# Shaping a nanobody against an NTF2 family protein

Our target is a nuclear transport factor 2 family protein from Actinomycetospora.

Target sequence: MSTTVTEHPNVTALLEAFAALGEGDVGPSEALMTEDFVVVNHDNGAGDRHLVEGRDAFLGFLAGWAEFFEGTWAQRPLGIFGDDDHLVMLVHETGRRGDAVFDNRAVYVIEVRDGRWIRMDTYDRDREANAAFWDQVGVSGPPR

Starting nanobody, numbered sequentially along its chain: EVQLVESGGGLVQAGGSLRLSCVASGIITDTKVLAWYRQPPGNERDWVATIYGTHPYYADSVKGRFTVSRDNAKNTLYLQMNSLEPEDTATYYCWDFRDQIWGQGTLVTVSS

Predicted starting complex, target first:
Amino acid sequence: MSTTVTEHPNVTALLEAFAALGEGDVGPSEALMTEDFVVVNHDNGAGDRHLVEGRDAFLGFLAGWAEFFEGTWAQRPLGIFGDDDHLVMLVHETGRRGDAVFDNRAVYVIEVRDGRWIRMDTYDRDREANAAFWDQVGVSGPPR
Amino acid sequence: EVQLVESGGGLVQAGGSLRLSCVASGIITDTKVLAWYRQPPGNERDWVATIYGTHPYYADSVKGRFTVSRDNAKNTLYLQMNSLEPEDTATYYCWDFRDQIWGQGTLVTVSS
Repeated sequence: MSTTVTEHPNVTALLEAFAALGEGDVGPSEALMTEDFVVVNHDNGAGDRHLVEGRDAFLGFLAGWAEFFEGTWAQRPLGIFGDDDHLVMLVHETGRRGDAVFDNRAVYVIEVRDGRWIRMDTYDRDREANAAFWDQVGVSGPPR
Repeated sequence: EVQLVESGGGLVQAGGSLRLSCVASGIITDTKVLAWYRQPPGNERDWVATIYGTHPYYADSVKGRFTVSRDNAKNTLYLQMNSLEPEDTATYYCWDFRDQIWGQGTLVTVSS
């Protein structure tokens, strides 16, 4: 008999999806998102929230985000917690654009229905540093 | 620095087709992410399609009717618009995600 504590299936699915995404494979994440999936990036030092409506819109955004950081974007999960309805992920995010370095801690909150993601809200810790980064690279705020 | 110039807009009857072009001043590579947006009269700018390499992404309202593609040799992004509806009337913009640059736009009017 195993003495290992079994993680909630939603946590396992997120772990596997994020690992695949880190290797450039969006397939597991895409399969978990509902078609009308919504992402809200809350104020990260640049003002207004950024809303992305739809799974395909978000997948296009992720491709653009990767290109913006010239292939150096990386996310390291620091902790994942969840149940039937919610997932929370603590994450360390890094990236470079030329000589500029982005280094941020964030919280992702994912709403889940029947094992699928319907909404994700992201919250940055290092808002002043992020604002300085956007200024350094010559954009008025996070690329959208 | 990248500049984007759209062309191909015009007046077309509902059910018709139109092909938009966006010529970039810089080199377009397989890793470049380009997109089309549109702004209907009196409304906000809406996302239409994004292309990364040969991987297209589409808004629900245009799936099956519009096709985004690119020709790297010509530094050109295309939007093939079929089965046009009056609701497709808008100024269409090309978008370079990396450099956060818009083109000047090209007007598409779909008449019933």

All structures and binding effects here are predicted by a model, not measured in experiments.

## CDR3 and its neighbours

We begin with glutamine in place of Thr50, methionine in place of Phe97 and isoleucine in place of Gln100. In the parent, our best design so far, CDR2's Thr50 rests on target Gly60. In CDR3, Phe97 lies against target Phe61, Gly64, Trp65, Phe68, Pro143 and Arg144, while Gln100 touches Val139 and Pro143 and hydrogen-bonds to the Arg144 backbone.

Predicted binding is reduced, and the nanobody docks differently. Gln50 now hydrogen-bonds to target Arg76 and the Pro77 backbone, Met97 only grazes target Leu78, and Ile100 has no steady partner. Losing the aromatic ring may have loosened the original grip, though the changes cannot be separated.

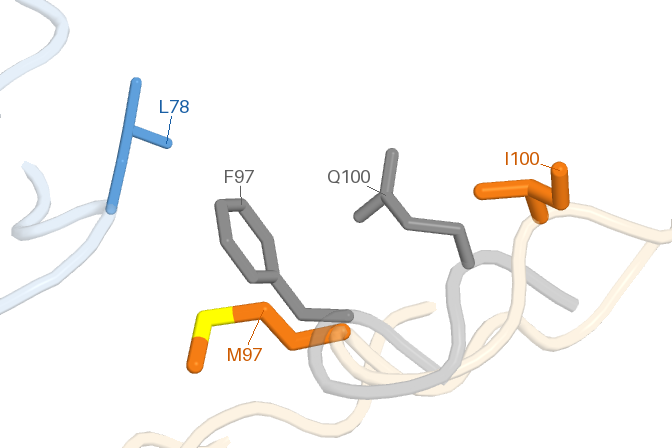
Methionine replacing Phe97 and isoleucine replacing Gln100 near target Leu78, with the parent overlaid on the new pose, old side chains gray, new ones orange and target residues blue. Only one of the repeated predictions is pictured each time, with dashes for its possible hydrogen bonds; a bond that most other predictions lack is treated as absent in the text.

Next comes tyrosine in place of Thr31, tyrosine in place of Phe97 and valine in place of Gln100. CDR1's Thr31 only brushes target Glu67, while the other two meet the target's C-terminal tail. This candidate badly underperforms in silico, and the model cannot place it reliably. Perhaps the added hydroxyl at 97 suits its largely nonpolar surroundings poorly, but either companion could be responsible.

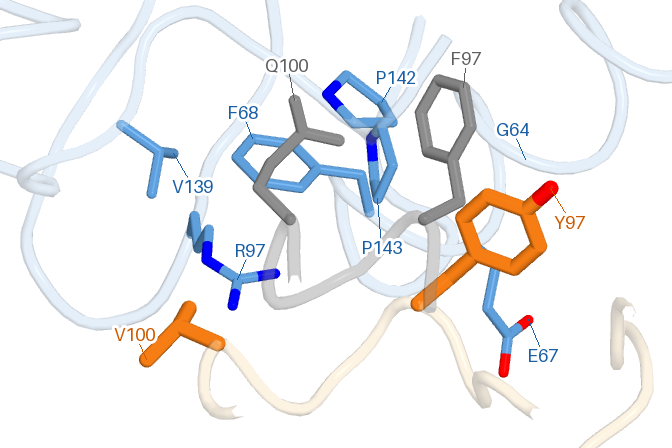
Tyrosine replacing Phe97 and valine replacing Gln100, with target Gly64, Phe68, Val139 and Pro143.

Now take asparagine in place of Arg98. This CDR3 arginine lies against target Glu67, forms a salt bridge with Glu70 and makes a backbone hydrogen bond to target Arg97, despite their like charges. Predicted affinity decreases sharply, and no trustworthy pose remains. Short, neutral asparagine probably lacks both the reach and the charge to engage those glutamates.

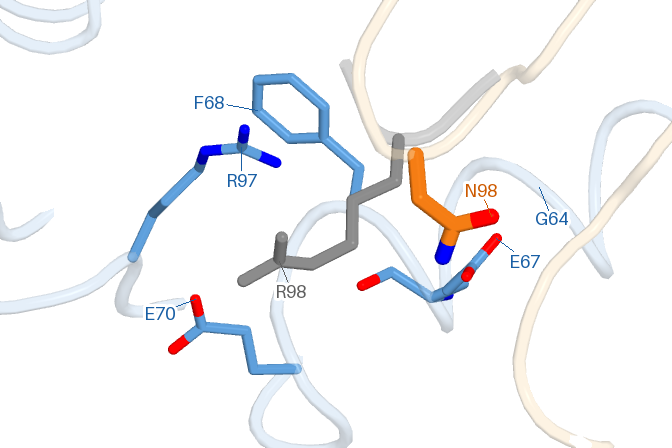
Asparagine replacing Arg98, overlaid on the parent's pose beside target Glu67, Glu70 and Arg97.

Another candidate has arginine in place of Lys32, leucine in place of Phe97 and tryptophan in place of Arg98. CDR1's Lys32 forms a salt bridge with target Glu67, which Arg98 also touches, and Phe97 sits on nearby Gly64. The result is far less likely to bind, by the model, and its position is uncertain. Losing the charge at 98 may be enough to explain this, so we learn little about the other changes.

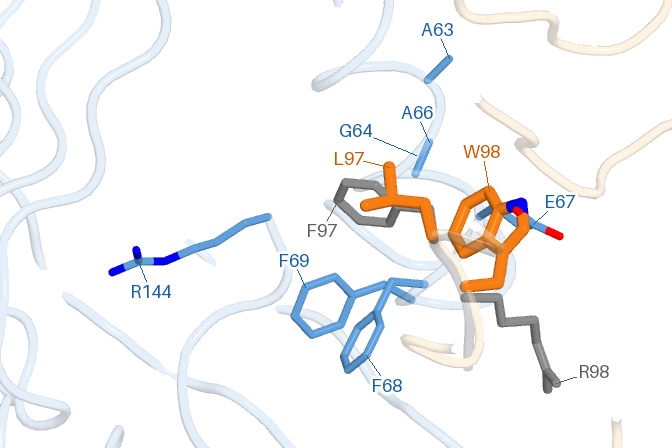
Tryptophan replacing Arg98 and leucine replacing Phe97, overlaid on the parent's pose by target Gly64, Glu67 and Phe68.

## CDR1 and the helix face

Consider alanine in place of Val33. The valine presses on target Ala63, Gly64 and Glu67, along a helix, and makes a backbone hydrogen bond to Glu67. Predicted affinity increases, and this candidate becomes the parent.

Ala33 still touches target Ala63 and Glu67. Binder Lys32 and Tyr58 gain backbone hydrogen bonds to target Glu67 and Asp56 respectively, and framework Tyr37 reaches target Pro143. Binder Phe97, meanwhile, leaves target Phe61, Trp65 and Phe68. The smaller side chain seems to let the nanobody settle more comfortably against the helix.

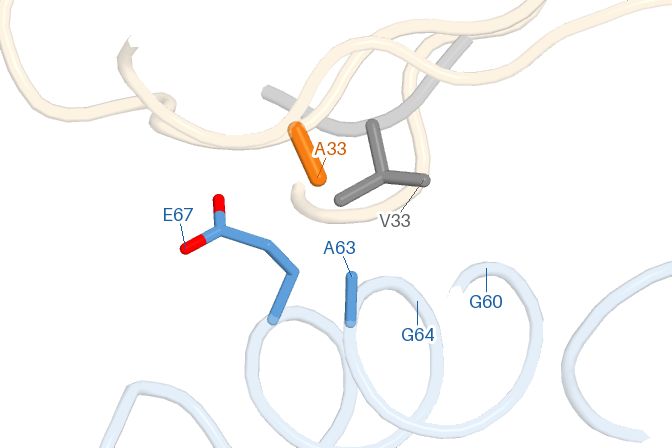
Alanine replacing Val33, facing target Ala63, Gly64 and Glu67.

What about serine in place of Thr31, which just skims target Glu67? Predicted binding is essentially unchanged, so the parent stays. Serine skims the same glutamate, suggesting that threonine's methyl group contributes little here.

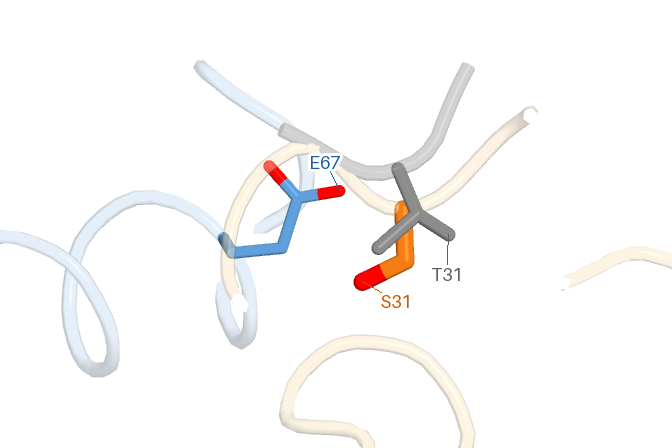
Serine replacing Thr31, beside target Glu67.

Then we have serine in place of Ala33, whose methyl group meets target Ala63 and Glu67. Predicted binding is greatly reduced. Ser33 keeps Glu67 but loses Ala63, and binder Tyr58 loses its bond to target Asp56. A hydroxyl is probably costly to bury here, so the position appears to prefer something both small and nonpolar.

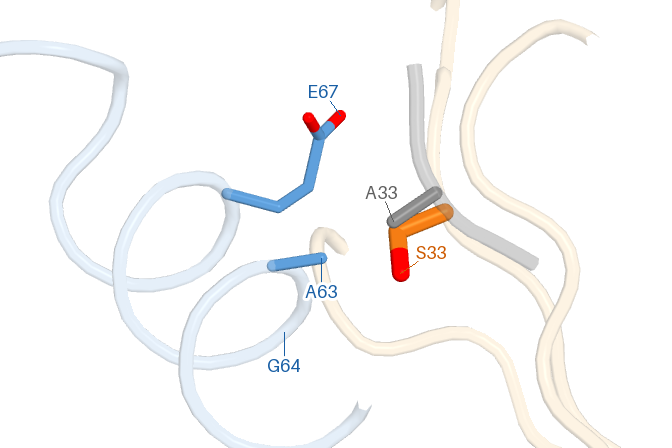
Serine replacing Ala33, facing target Ala63, Gly64 and Glu67.

## CDR2 and the edges of the site

Here is leucine in place of Thr50, methionine in place of Tyr58 and tyrosine in place of Gln100. In this parent, Thr50 sits on target Gly60, Tyr58 bonds through its backbone to target Asp56, and Gln100 touches target Phe68. The candidate underperforms heavily in silico, with no dependable pose. Extra bulk at 50 or 100 might crowd the interface, but that is a guess.

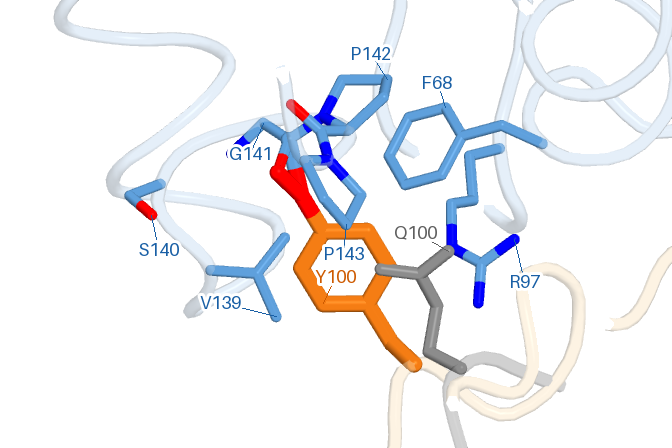
Tyrosine replacing Gln100, with target Phe68, Val139, Gly141 and Pro143.

We move to leucine in place of Lys32, serine in place of Ala33 and asparagine in place of Tyr57. The first two contact target Glu67, while Tyr57 covers target Asp56, Leu59 and Gly60. Predicted affinity decreases steeply, and the model settles on no clear arrangement. Ser33 is already costly alone, and giving up the broad ring at 57 may add to the damage.

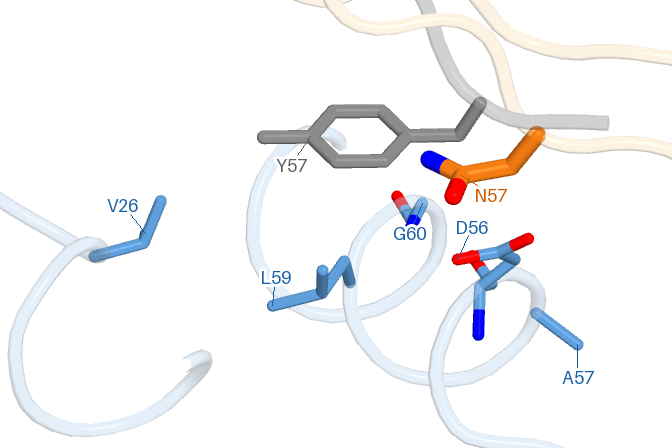
Asparagine replacing Tyr57, with target Val26, Asp56, Leu59 and Gly60.

Within CDR2, take phenylalanine in place of Tyr52, tyrosine in place of Gly53 and arginine in place of His55. Tyr52 leans on target Ala63, and the other two have no lasting contact. This candidate is more likely to bind, by the model, so all three changes carry forward.

Phe52 stays on target Ala63, Tyr53 finds no steady partner, and Arg55 forms a salt bridge with target Glu30. Binder Thr31 also settles against target Glu67. The new charge pair is an attractive explanation, although it is never tested alone.

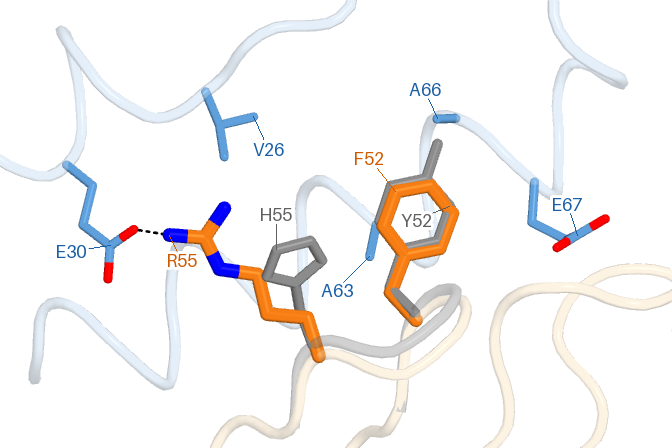
Phenylalanine replacing Tyr52 and arginine replacing His55, with target Val26, Glu30 and Ala63.

The next candidate carries aspartate in place of Thr31, valine in place of Phe52 and lysine in place of Arg98. Thr31 touches target Glu67 and Phe52 touches target Ala63. Arg98 now spans target Glu67 and Glu70, with its salt bridge to Glu67.

Predicted binding is much reduced. Asp31 hardly meets target Glu67, while Val52 retains Ala63. Lys98 keeps its backbone bond and still touches Glu67, but loses Glu70 and the salt bridge. Binder Ala33 leaves target Ala63, and the backbone bonds from binder Lys32 and Tyr58 disappear. Aspartate may repel the glutamate, and lysine may be a poor substitute for arginine's broad charged tip.

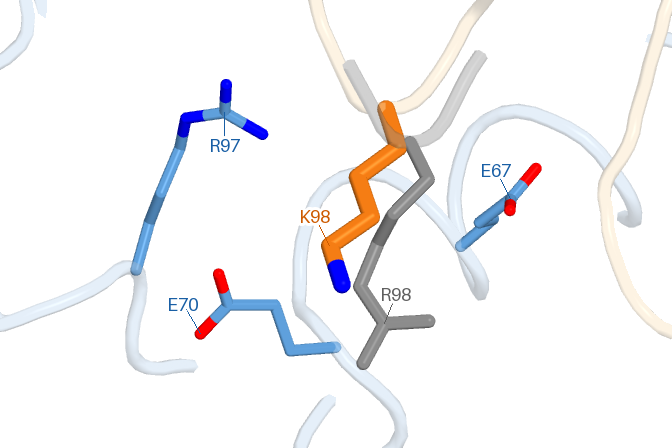
Lysine replacing Arg98, with target Glu67, Glu70 and Arg97.

Now comes valine in place of Ala33, glycine in place of Arg55 and alanine in place of Pro56. Ala33 meets target Ala63 and Glu67, Arg55 pairs with target Glu30, and Pro56 grazes target Asp56.

The candidate is much less likely to bind, by the model, and the pose shifts. Val33 regains target Gly64 and binder Phe97 regains target Phe61, but Gly55 and Ala56 hold nothing steadily. Binder Thr31 slips off target Glu67, and the Lys32 and Tyr58 backbone bonds vanish. Valine probably restores the earlier, less favorable seating, and the lost salt bridge may compound it.

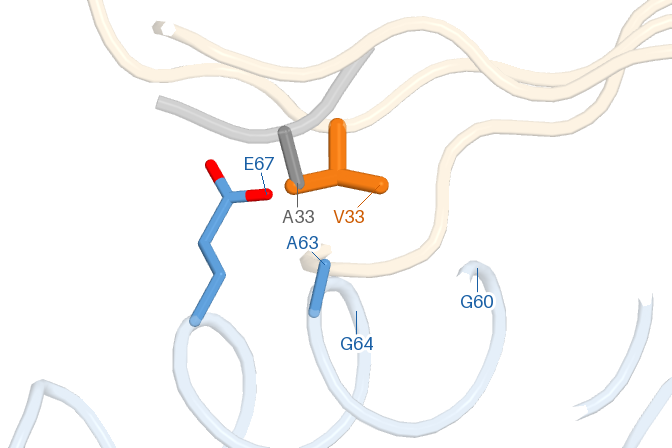
Valine replacing Ala33, facing target Gly60, Ala63, Gly64 and Glu67.

On its own, we look at threonine in place of Pro56, a residue at the very edge of contact with target Asp56. Predicted affinity decreases. Threonine is just as peripheral, yet binder Thr31 and Lys32 lose their hold on target Glu67. Local contacts do not explain this; proline may help by fixing the loop's shape.

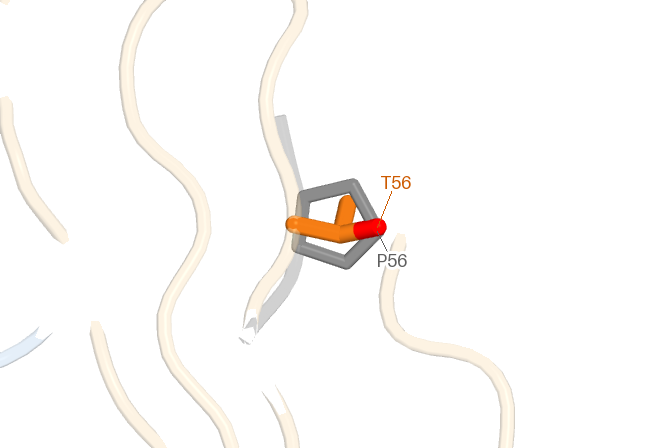
Threonine replacing Pro56, with no target residue close enough to draw.

Staying in CDR2, we have isoleucine in place of Phe52, tyrosine in place of Pro56 and lysine in place of Tyr58. Phe52 rests on target Ala63, Pro56 skirts target Asp56, and Tyr58 bonds to that aspartate through its backbone. This candidate underperforms by a wide margin in silico and cannot be docked with confidence. Removing both the aromatic ring at 52 and the proline may unsettle the loop.

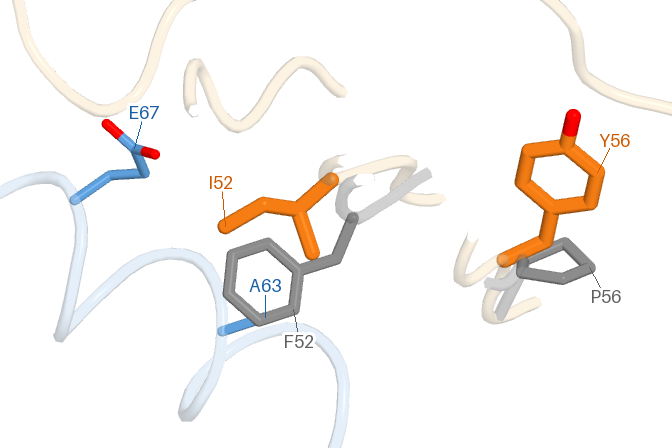
Isoleucine replacing Phe52 and tyrosine replacing Pro56, with target Ala63 and Glu67.

Now take isoleucine in place of Tyr58, arginine in place of Asp99 and glutamate in place of Gln100. Tyr58 has its backbone bond to target Asp56, and Asp99 has no steady partner in this parent. Gln100 lies against target Phe68, Val139 and Gly141, hydrogen-bonding to the Gly141 backbone.

Predicted binding is improved, and all three changes are kept. Ile58 preserves the backbone bond, Glu100 preserves the glutamine's contacts, and Arg99 merely brushes target Arg97. The contacts do not explain the gain, and no single change can claim it.

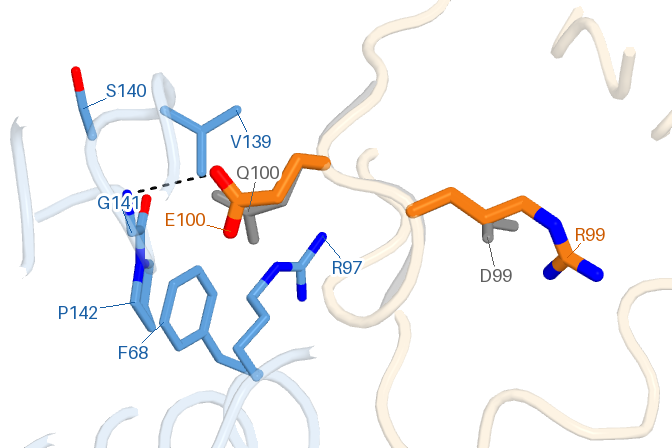
Glutamate replacing Gln100 and arginine replacing Asp99, with target Phe68, Arg97, Val139 and Gly141.

## The whole interface

That candidate is the best overall, with a confidently modelled interface and far better predicted binding than the start. It carries Ala33, Phe52, Tyr53, Arg55, Ile58, Arg99 and Glu100.

Final sequence: EVQLVESGGGLVQAGGSLRLSCVASGIITDTKALAWYRQPPGNERDWVATIFYTRPYIADSVKGRFTVSRDNAKNTLYLQMNSLEPEDTATYYCWDFRREIWGQGTLVTVSS

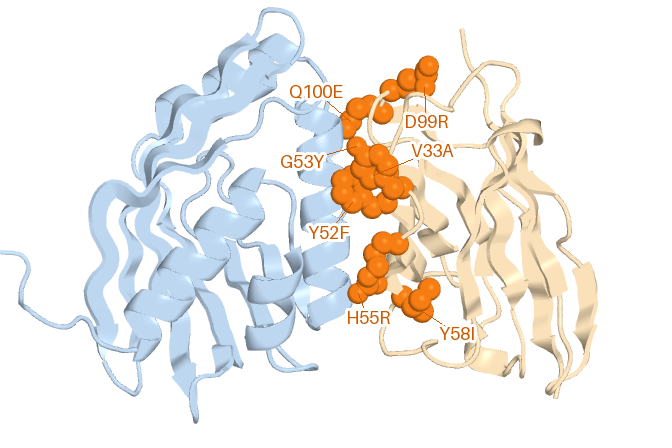
The final complex, with the target pale blue, the binder pale orange and side chains that differ from the start as orange spheres.

So what does this target want? The predictions favor close packing along its helix from Asp56 to Glu67. That means small, nonpolar alanine at binder position 33, with Trp47, Thr50, Phe52 and Tyr57 covering the helix, and backbone hydrogen bonds from 32, 33 and 58.

Around that patch, they favor positive side chains facing the target's acids: binder Arg98 at Glu67 and Glu70, Arg55 at Glu30, and Lys63 at Asp56. The target's tail is held by aromatics, with binder Tyr37, Trp95, Phe97 and Trp102 on Pro143, while glutamate or glutamine at 100 bonds to the target's Gly141 backbone.

The clearest things to avoid, by the model, are serine or valine at binder position 33, asparagine at 98 and threonine at 56. Keeping Phe97 and Thr50 also looks prudent, though they are only ever replaced alongside other changes.